Client: My target is an OmpR/PhoB-type domain-containing protein from Enterococcus, and my binder is a 94-residue minibinder.

Target sequence: MYALGILSDKQTIQKNEQERLFTDFDIQIYDLENVDLTTLQGIVLHKNEHIQIEKLFQWLIKFRENPIKPIWILTDEPLGKEKVIYLKLGVIGFLLESDSFDEIAWTIKNGLSCMTIGQNHSFCLEPSSLAVQIANKKITLTRLEYSLLDYLYASENKVRTYEEIAKYLWSKEKLVPKYRVANLVFHIRQKIKMVHPKYVDMIKTVHSKGYSLNLSEQTNK

Starting design: MPPKTREELFDIAYLEHLIERVRDGHQDNPQFLALLDQFIANSQVDGEFDDDDIQDFFQFLFKAPEELGQGLLQNEEIFNITDEEFQAYLDSLQ

Here is the predicted structure of the unmutated complex.
């Protein structure tokens, strides 16, 4: 279930109905002013007559000091030239109150899913430093380890065979035994185990075939 | 059965060398050695390994210390095989 923080005015009846409706989309909503921001996976800032623009900017600046999260601005009227200012501050989209709830909810759901898949808060590859960040901890990798993990990530949940992995990593070599791939995977797993033991199963061994990267299972006990 | 390829022979040579290095590093741990012997017995067919056993052995190495509540393998040198070691394995098959 995705955790979505909403900054809005204090109309309790509207919030309760929205909570029920968002639950059908696998989204739990929270009052942005009364939640631990580190638990949120997305944020909606409601711009209306009761919320001053300075308050919106204070929130946007505050989020720049925290891990990147998708941010939407919800308005009653389409925004004009000021959209560029919000985009520069890291807003990813704009929502209209006049749109149907289904349109709003699917827009948010797709954004949360896309950011989770592409930049999972518990998993992020950093090519400039040859590192992976898992649950806010950084693991430095060798060039080969990074390349293997990046290859599996590009094909998340798909099995990559020994031959496919070897061809990607050592494309100019004619003889690449299975042990070179297995050894590389073993050392990646050891590095993960030393930092985050409960995430060791994110690289799956597929018997006699190869390996896959499965990120959706690392949050389960 | 078709003859083994050079890649398959390399995997088997590597596996045999890794097993012996792991055994040597754990001589003071009879519980681990018993698990290692069980892996060998369950994996070999007619006393021989297949190249697919390398994947299973790395999975054994990853999980077996955890099952015993014991430490990690200490020496990364054991995971390397030299061209000279591989050639010695090939020569031993004659």
């Amino acid at each position: 279930m995705y955790a979505l923080g909403i900054l809005s005015d204090k109309q309790t009846i509207q919030k309760n109905e929205q909570e029920r409706l968002f639950t059908d989309f696998d989204i739990q909503i929270y009052d942005l002013e009364n939640v631990d921001l580190t638990t949120l996976q997305g944020i909606v800032l409601h711009k209306n007559e009761h919320i001053q623009i300075e308050k919106l900017f204070q929130w946007l600046i505050k989020f720049r000091e925290n891990p990147i999260k998708p941010i939407w601005i919800l308005t009653d009227e389409p925004l004009g030239k000021e959209k560029v200012i919000y985009l520069k501050l890291g807003v990813i989209g704009f929502l209209l109150e006049s749109d149907s709830f289904d349109e709003i909810a699917w827009t948010i759901k797709n954004g949360l899913s896309c950011m989770t898949i592409g930049q999972n808060h518990s998993f992020c590859l950093e090519p400039s430093s040859l590192a992976v960040q898992i649950a806010n901890k950084k693991i430095t990798l060798t060039r080969l380890e990074y390349s293997l993990l990046d290859y599996l990530y590009a094909s998340e949940n798909k099995v990559r065979t020994y031959e496919e992995i070897a061809k990607y990593l050592w494309s100019k070599e004619k003889l690449v035994p299975k042990y070179r791939v297995a050894n590389l995977v073993f050392h990646i797993r050891q590095k993960i185990k030393m930092v985050h033991p409960k995430y060791v199963d994110m690289i799956k061994t597929v018997h006699s075939k190869g390996y896959s990267l499965n990120l959706s299972e690392q949050t389960n006990k | 059965m078709p003859p083994k390829t050079r890649e398959e022979l390399f995997d088997i040579a590597y596996l045999e060398h890794l097993i012996e290095r792991v055994r040597d590093g754990h001589q003071d741990n009879p519980q681990f050695l018993a698990l290692l012997d069980q892996f060998i017995a369950n994996s070999q067919v007619d006393g021989e390994f297949d190249d697919d056993d390398i994947q299973d052995f790395f999975q054994f190495l990853f999980k077996a210390p955890e099952e015993l509540g014991q430490g990690l393998l200490q020496n990364e040198e054991i995971f390397n095989i030299t061209d000279e070691e591989f050639q010695a394995y090939l020569d031993s098959l004659q």

Where do they meet?

Consultant: The site is a largely helical surface of the target running from Lys178 and Tyr179 past Phe186 to Arg189 and Lys193, along with nearby strand and loop residues such as Thr205 and Ser208. The binder's third helix covers most of it, while its first helix sits by target Pro177. All structures and binding effects here are computed estimates, untested by experiment.

Client: What does F58K do to the binder?

Consultant: This variant is predicted to bind far more weakly than the start. Phe58, in the third helix, rests against target Ala182, Asn183 and Phe186. With lysine there is no reliable model of the complex, but a flexible, charged chain is probably a poor substitute for a ring on this partly nonpolar patch.

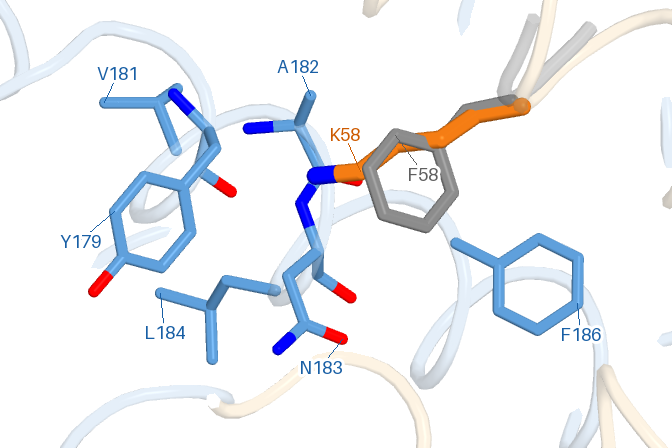
F58K laid onto the earlier pose near target Ala182, Asn183 and Phe186, with the old side chain gray, the new one orange and target residues blue. These views use one predicted model apiece and draw its polar contacts as dashes; only those that persist from model to model count as bonds in the text.

Client: What about I54Q with F58T?

Consultant: The pair underperforms the start in silico by a wide margin. Binder Ile54 originally leans on target Tyr179, a helical turn from Phe58. The variant cannot be placed with confidence. Both replacements trade nonpolar surface for polar groups, a plausible cost that cannot be divided between them.

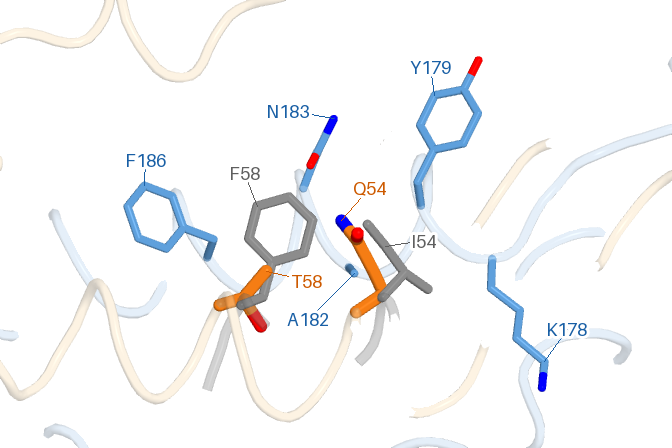
I54Q and F58T with target Tyr179, Ala182, Asn183 and Phe186.

Client: And D52Q?

Consultant: It is expected to be a much weaker binder than the start. Asp52, in the third helix, forms a salt bridge with target Lys178 and touches Ser208. Glutamine's contacts are uncertain, but it is neutral, which suggests that the negative charge matters here.

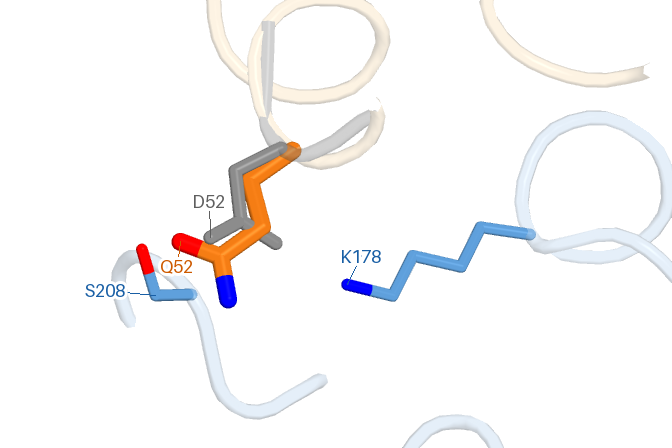
D52Q overlaid on the earlier pose beside target Lys178 and Ser208.

Client: How do D51Y and L61E fare together?

Consultant: They are computed to be strongly unfavorable relative to the start. In the third helix, Asp51 also pairs with target Lys178, while Leu61 lies against target Phe186. No dependable binding geometry emerges. Removing a salt bridge or putting a charge beside an aromatic ring could each be responsible.

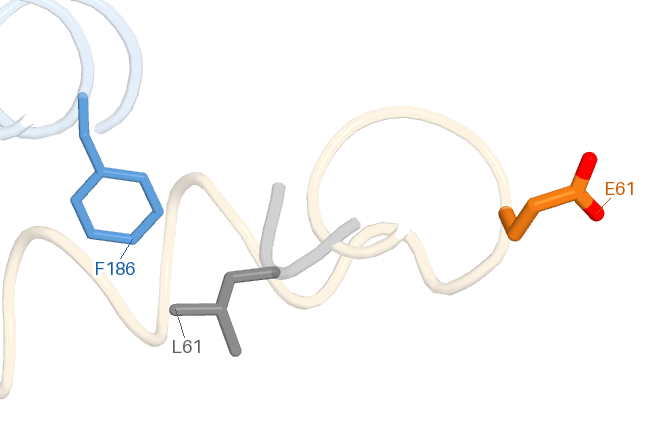
L61E laid onto the earlier pose next to target Phe186.

Client: What happens with Q59S?

Consultant: The variant is predicted to bind more weakly than the start. Gln59, in the third helix, contacts target Thr205. Serine may be too short to reach that strand, though the model is too uncertain to show it.

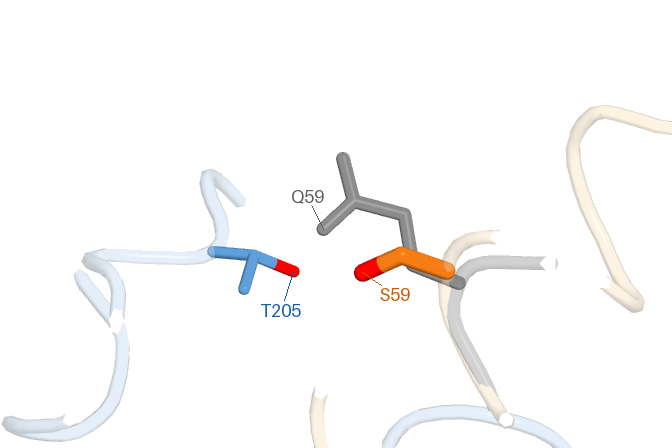
Q59S superimposed on the earlier pose near target Thr205.

Client: And Q59H combined with D52A?

Consultant: That is expected to be a far weaker binder than the start. Alanine cannot keep Asp52's salt bridge to target Lys178, and histidine changes the side chain facing target Thr205. The lost charge would fit the D52Q result, but with two replacements and no trustworthy pose, histidine's own effect is unknown.

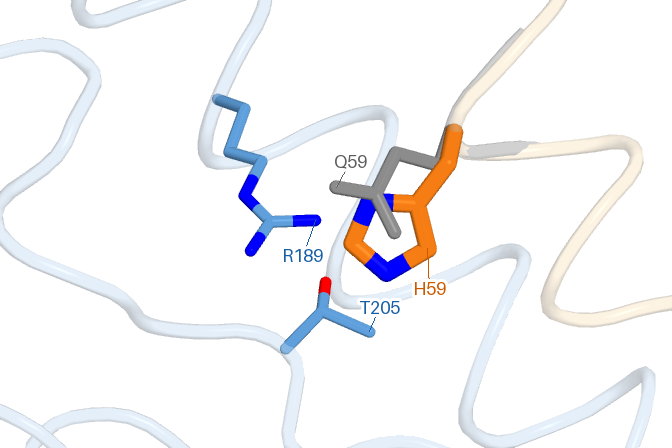
Q59H on the earlier pose with target Arg189 and Thr205.

Client: What about F58W and F79W?

Consultant: This variant underperforms the start in silico. Both phenylalanines touch target Phe186, and Phe79, in a binder loop, also meets target His187. Tryptophan remains aromatic but may be too bulky at one or both positions. Where the new rings sit is unresolved.

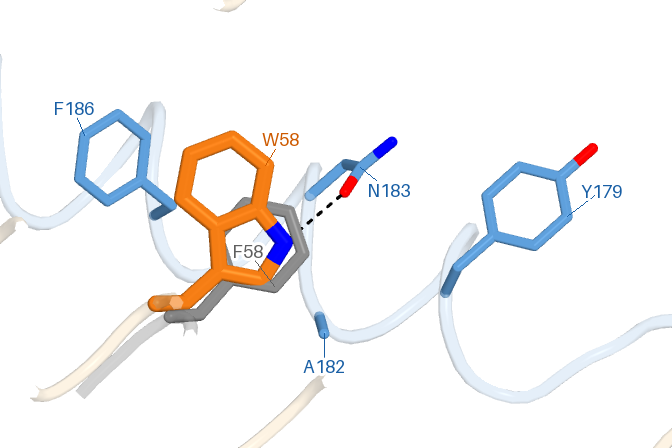
F58W among target Tyr179, Ala182, Asn183 and Phe186.

Client: How does D52E with F62W compare?

Consultant: The combination is computed to be unfavorable, so the start remains the best design so far. Phe62, in the third helix, nestles among target Phe186, Arg189, Gln190, Lys193 and Val200. A larger ring might crowd them, or the longer glutamate might pair less well with target Lys178. The modelled complex is too uncertain to say.

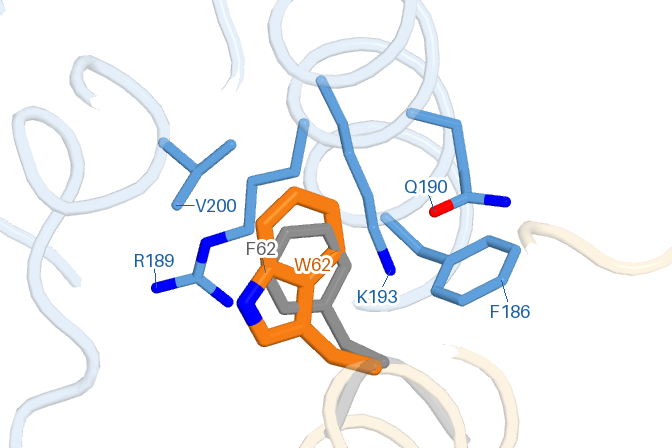
F62W laid onto the earlier pose among target Phe186, Arg189, Gln190, Lys193 and Val200.

Client: What does F58Y do?

Consultant: It is predicted to bind more tightly and becomes the best design so far. Tyrosine keeps the ring's contacts with target Ala182, Asn183 and Phe186 and adds a hydrogen bond to Asn183, which plausibly explains the gain. Elsewhere, binder Phe86 meets target Tyr179, binder Phe79 swaps its packing against target His187 for a backbone hydrogen bond, and binder Arg6 leaves target Leu175.

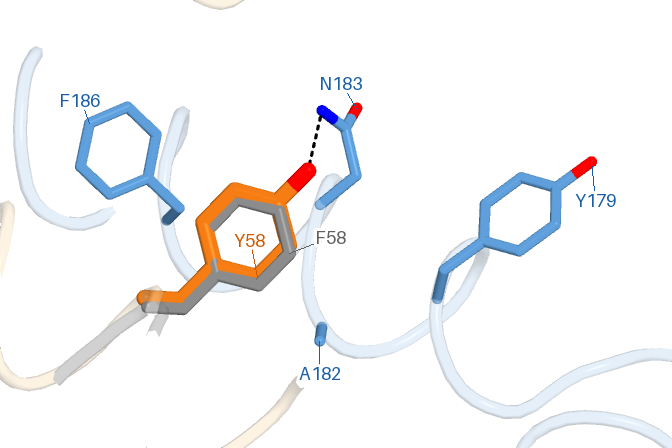
F58Y with target Tyr179, Ala182, Asn183 and Phe186.

Client: And adding F10L to that design?

Consultant: The variant outperforms it in silico by a large margin, so Leu10 is carried forward with Tyr58. In the first helix, leucine sits against target Pro177 just as phenylalanine does, and binder Phe79 loses its backbone hydrogen bond to target His187. Leucine may fit the proline better, but the contacts do not explain so large a gain.

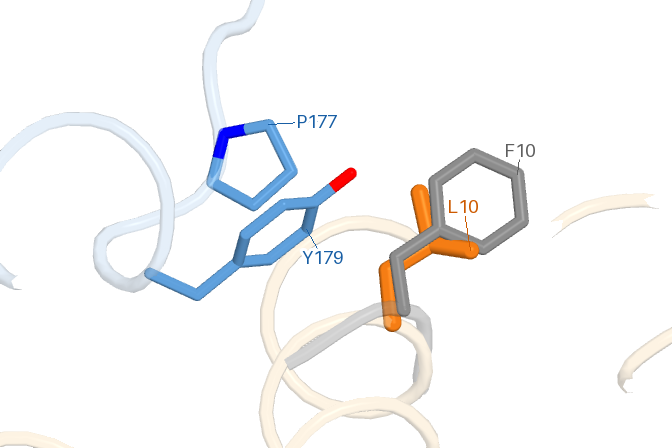
F10L beside target Pro177 and Tyr179.

Client: What about Y14H?

Consultant: It is expected to be a weaker binder than the best design so far. Histidine, in the first helix, still touches target Tyr179. However, binder Phe86 loses contact with that ring and binder Asp52 loses a hydrogen bond to target Ser208, although binder Phe79 regains contact with target His187. The smaller, more polar ring may support the surrounding packing less well.

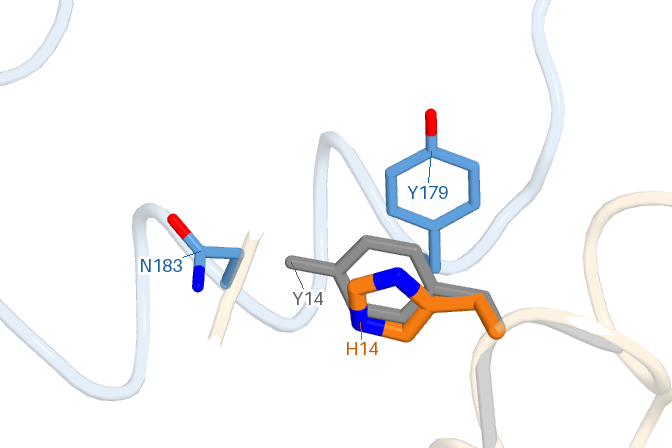
Y14H near target Tyr179 and Asn183.

Client: And D11L together with Y14L?

Consultant: These are computed to be highly unfavorable, and neither is kept. Binder Asp11 touches target Pro177 and Lys178 and hydrogen bonds to the backbone of Lys178 and Tyr179, which a leucine side chain cannot do. Y14L also removes a ring from beside target Tyr179. Either loss could matter, and the variant has no reliable pose.

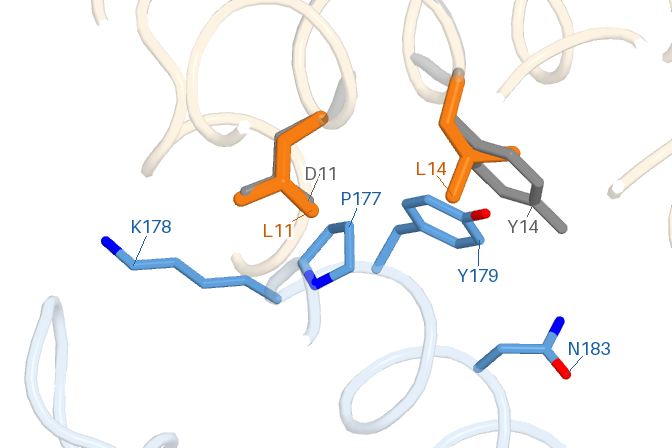
D11L and Y14L overlaid on the earlier pose with target Pro177, Lys178, Tyr179 and Asn183.

Client: How about Q59D with F79Y?

Consultant: This variant is predicted to bind more tightly, and both replacements join the best design so far. Where Gln59 only grazes target Thr205, Asp59 rests against it, hydrogen bonds to it and forms a salt bridge with target Arg189. Tyr79 keeps phenylalanine's contact with target Phe186. The new polar contacts are a plausible explanation, but neither replacement is tested alone.

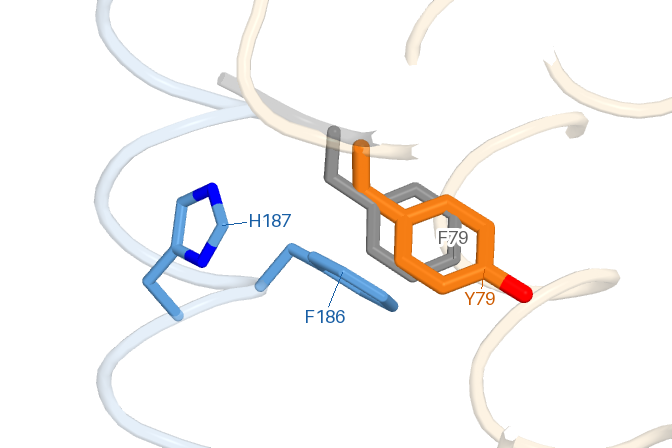
F79Y next to target Phe186 and His187.

Client: What does D59E change?

Consultant: It is computed to be about neutral, so Asp59 stays. Glutamate makes the same salt bridge with target Arg189 and the same hydrogen bond to Thr205, suggesting that this position accepts an acidic side chain of either length.

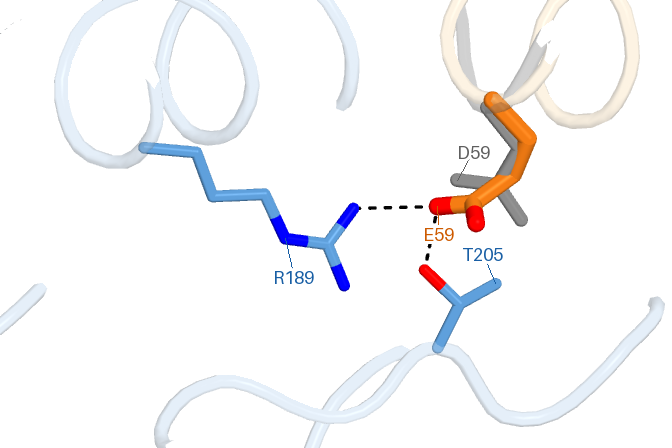
D59E with target Arg189 and Thr205.

Client: And Q55L with E66F?

Consultant: The pair underperforms the best design so far in silico. Both positions are in the third helix. Gln55 hydrogen bonds to target Tyr162 and the backbone of Val206, Ser208 and Gly210, whereas leucine merely touches target Lys178. Glu66 lies against target Lys193, while phenylalanine only brushes target Pro197. Binder Ile54 gains contact with target Lys178, but binder Asp52 loses its hydrogen bond to target Ser208, and binder Lys63 nears the like-charged target Arg189. The lost hydrogen bonds may well contribute, though the two replacements cannot be separated.

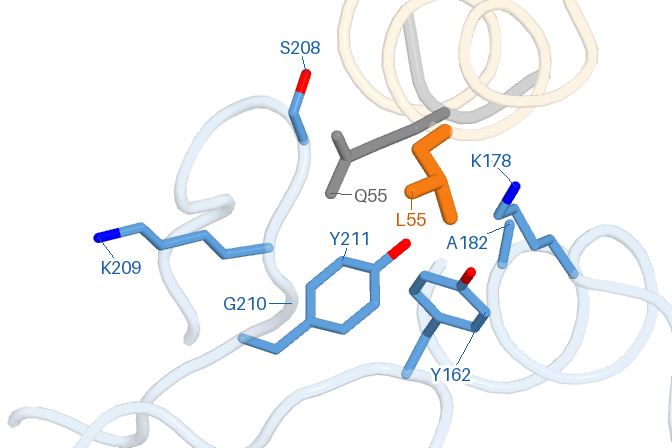
Q55L among target Tyr162, Lys178, Ser208 and Gly210.

Client: Which design is best overall?

Consultant: The one carrying F10L, F58Y, Q59D and F79Y, which is predicted to bind far more tightly than the start.

Final design: MPPKTREELLDIAYLEHLIERVRDGHQDNPQFLALLDQFIANSQVDGEFDDDDIQDFYDFLFKAPEELGQGLLQNEEIYNITDEEFQAYLDSLQ

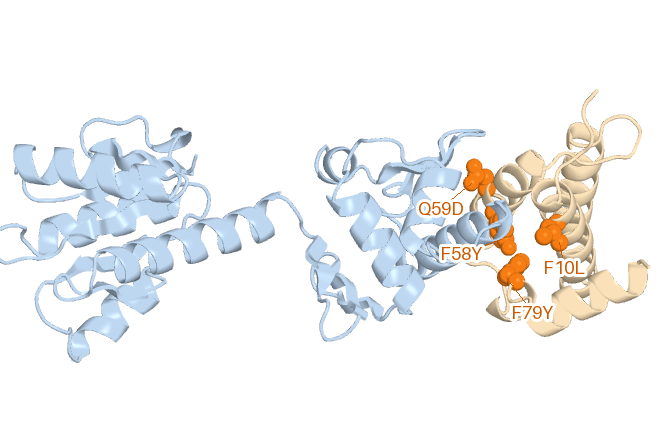
The whole final complex, with the target pale blue, the binder pale orange and side chains that differ from the start as orange spheres.

Client: So what does this target want from a binder?

Consultant: The predictions favor a helix with a nonpolar face and well-placed acids. Binder Ile54 covers target Tyr179, while binder Tyr58, Leu61 and Phe62 gather around target Phe186, joined by Tyr79 from a loop. At position 58, tyrosine does best among the residues tried, offering both a ring and a hydrogen bond.

For the target's positive charges, the favored design places Asp51 and Asp52 by Lys178, and either aspartate or glutamate at position 59 by Arg189. It keeps Asp11 and Gln55 for hydrogen bonds to the target's backbone. In the first helix, the predictions prefer leucine to phenylalanine at position 10 and tyrosine to histidine at 14.

They argue against lysine at 58, neutral glutamine at 52 and serine at 59. More tentatively, since the evidence comes from paired replacements, they disfavor tryptophans around target Phe186, polar replacements at 54 and 61, and leucine in place of the hydrogen-bonding side chains at 11 and 55.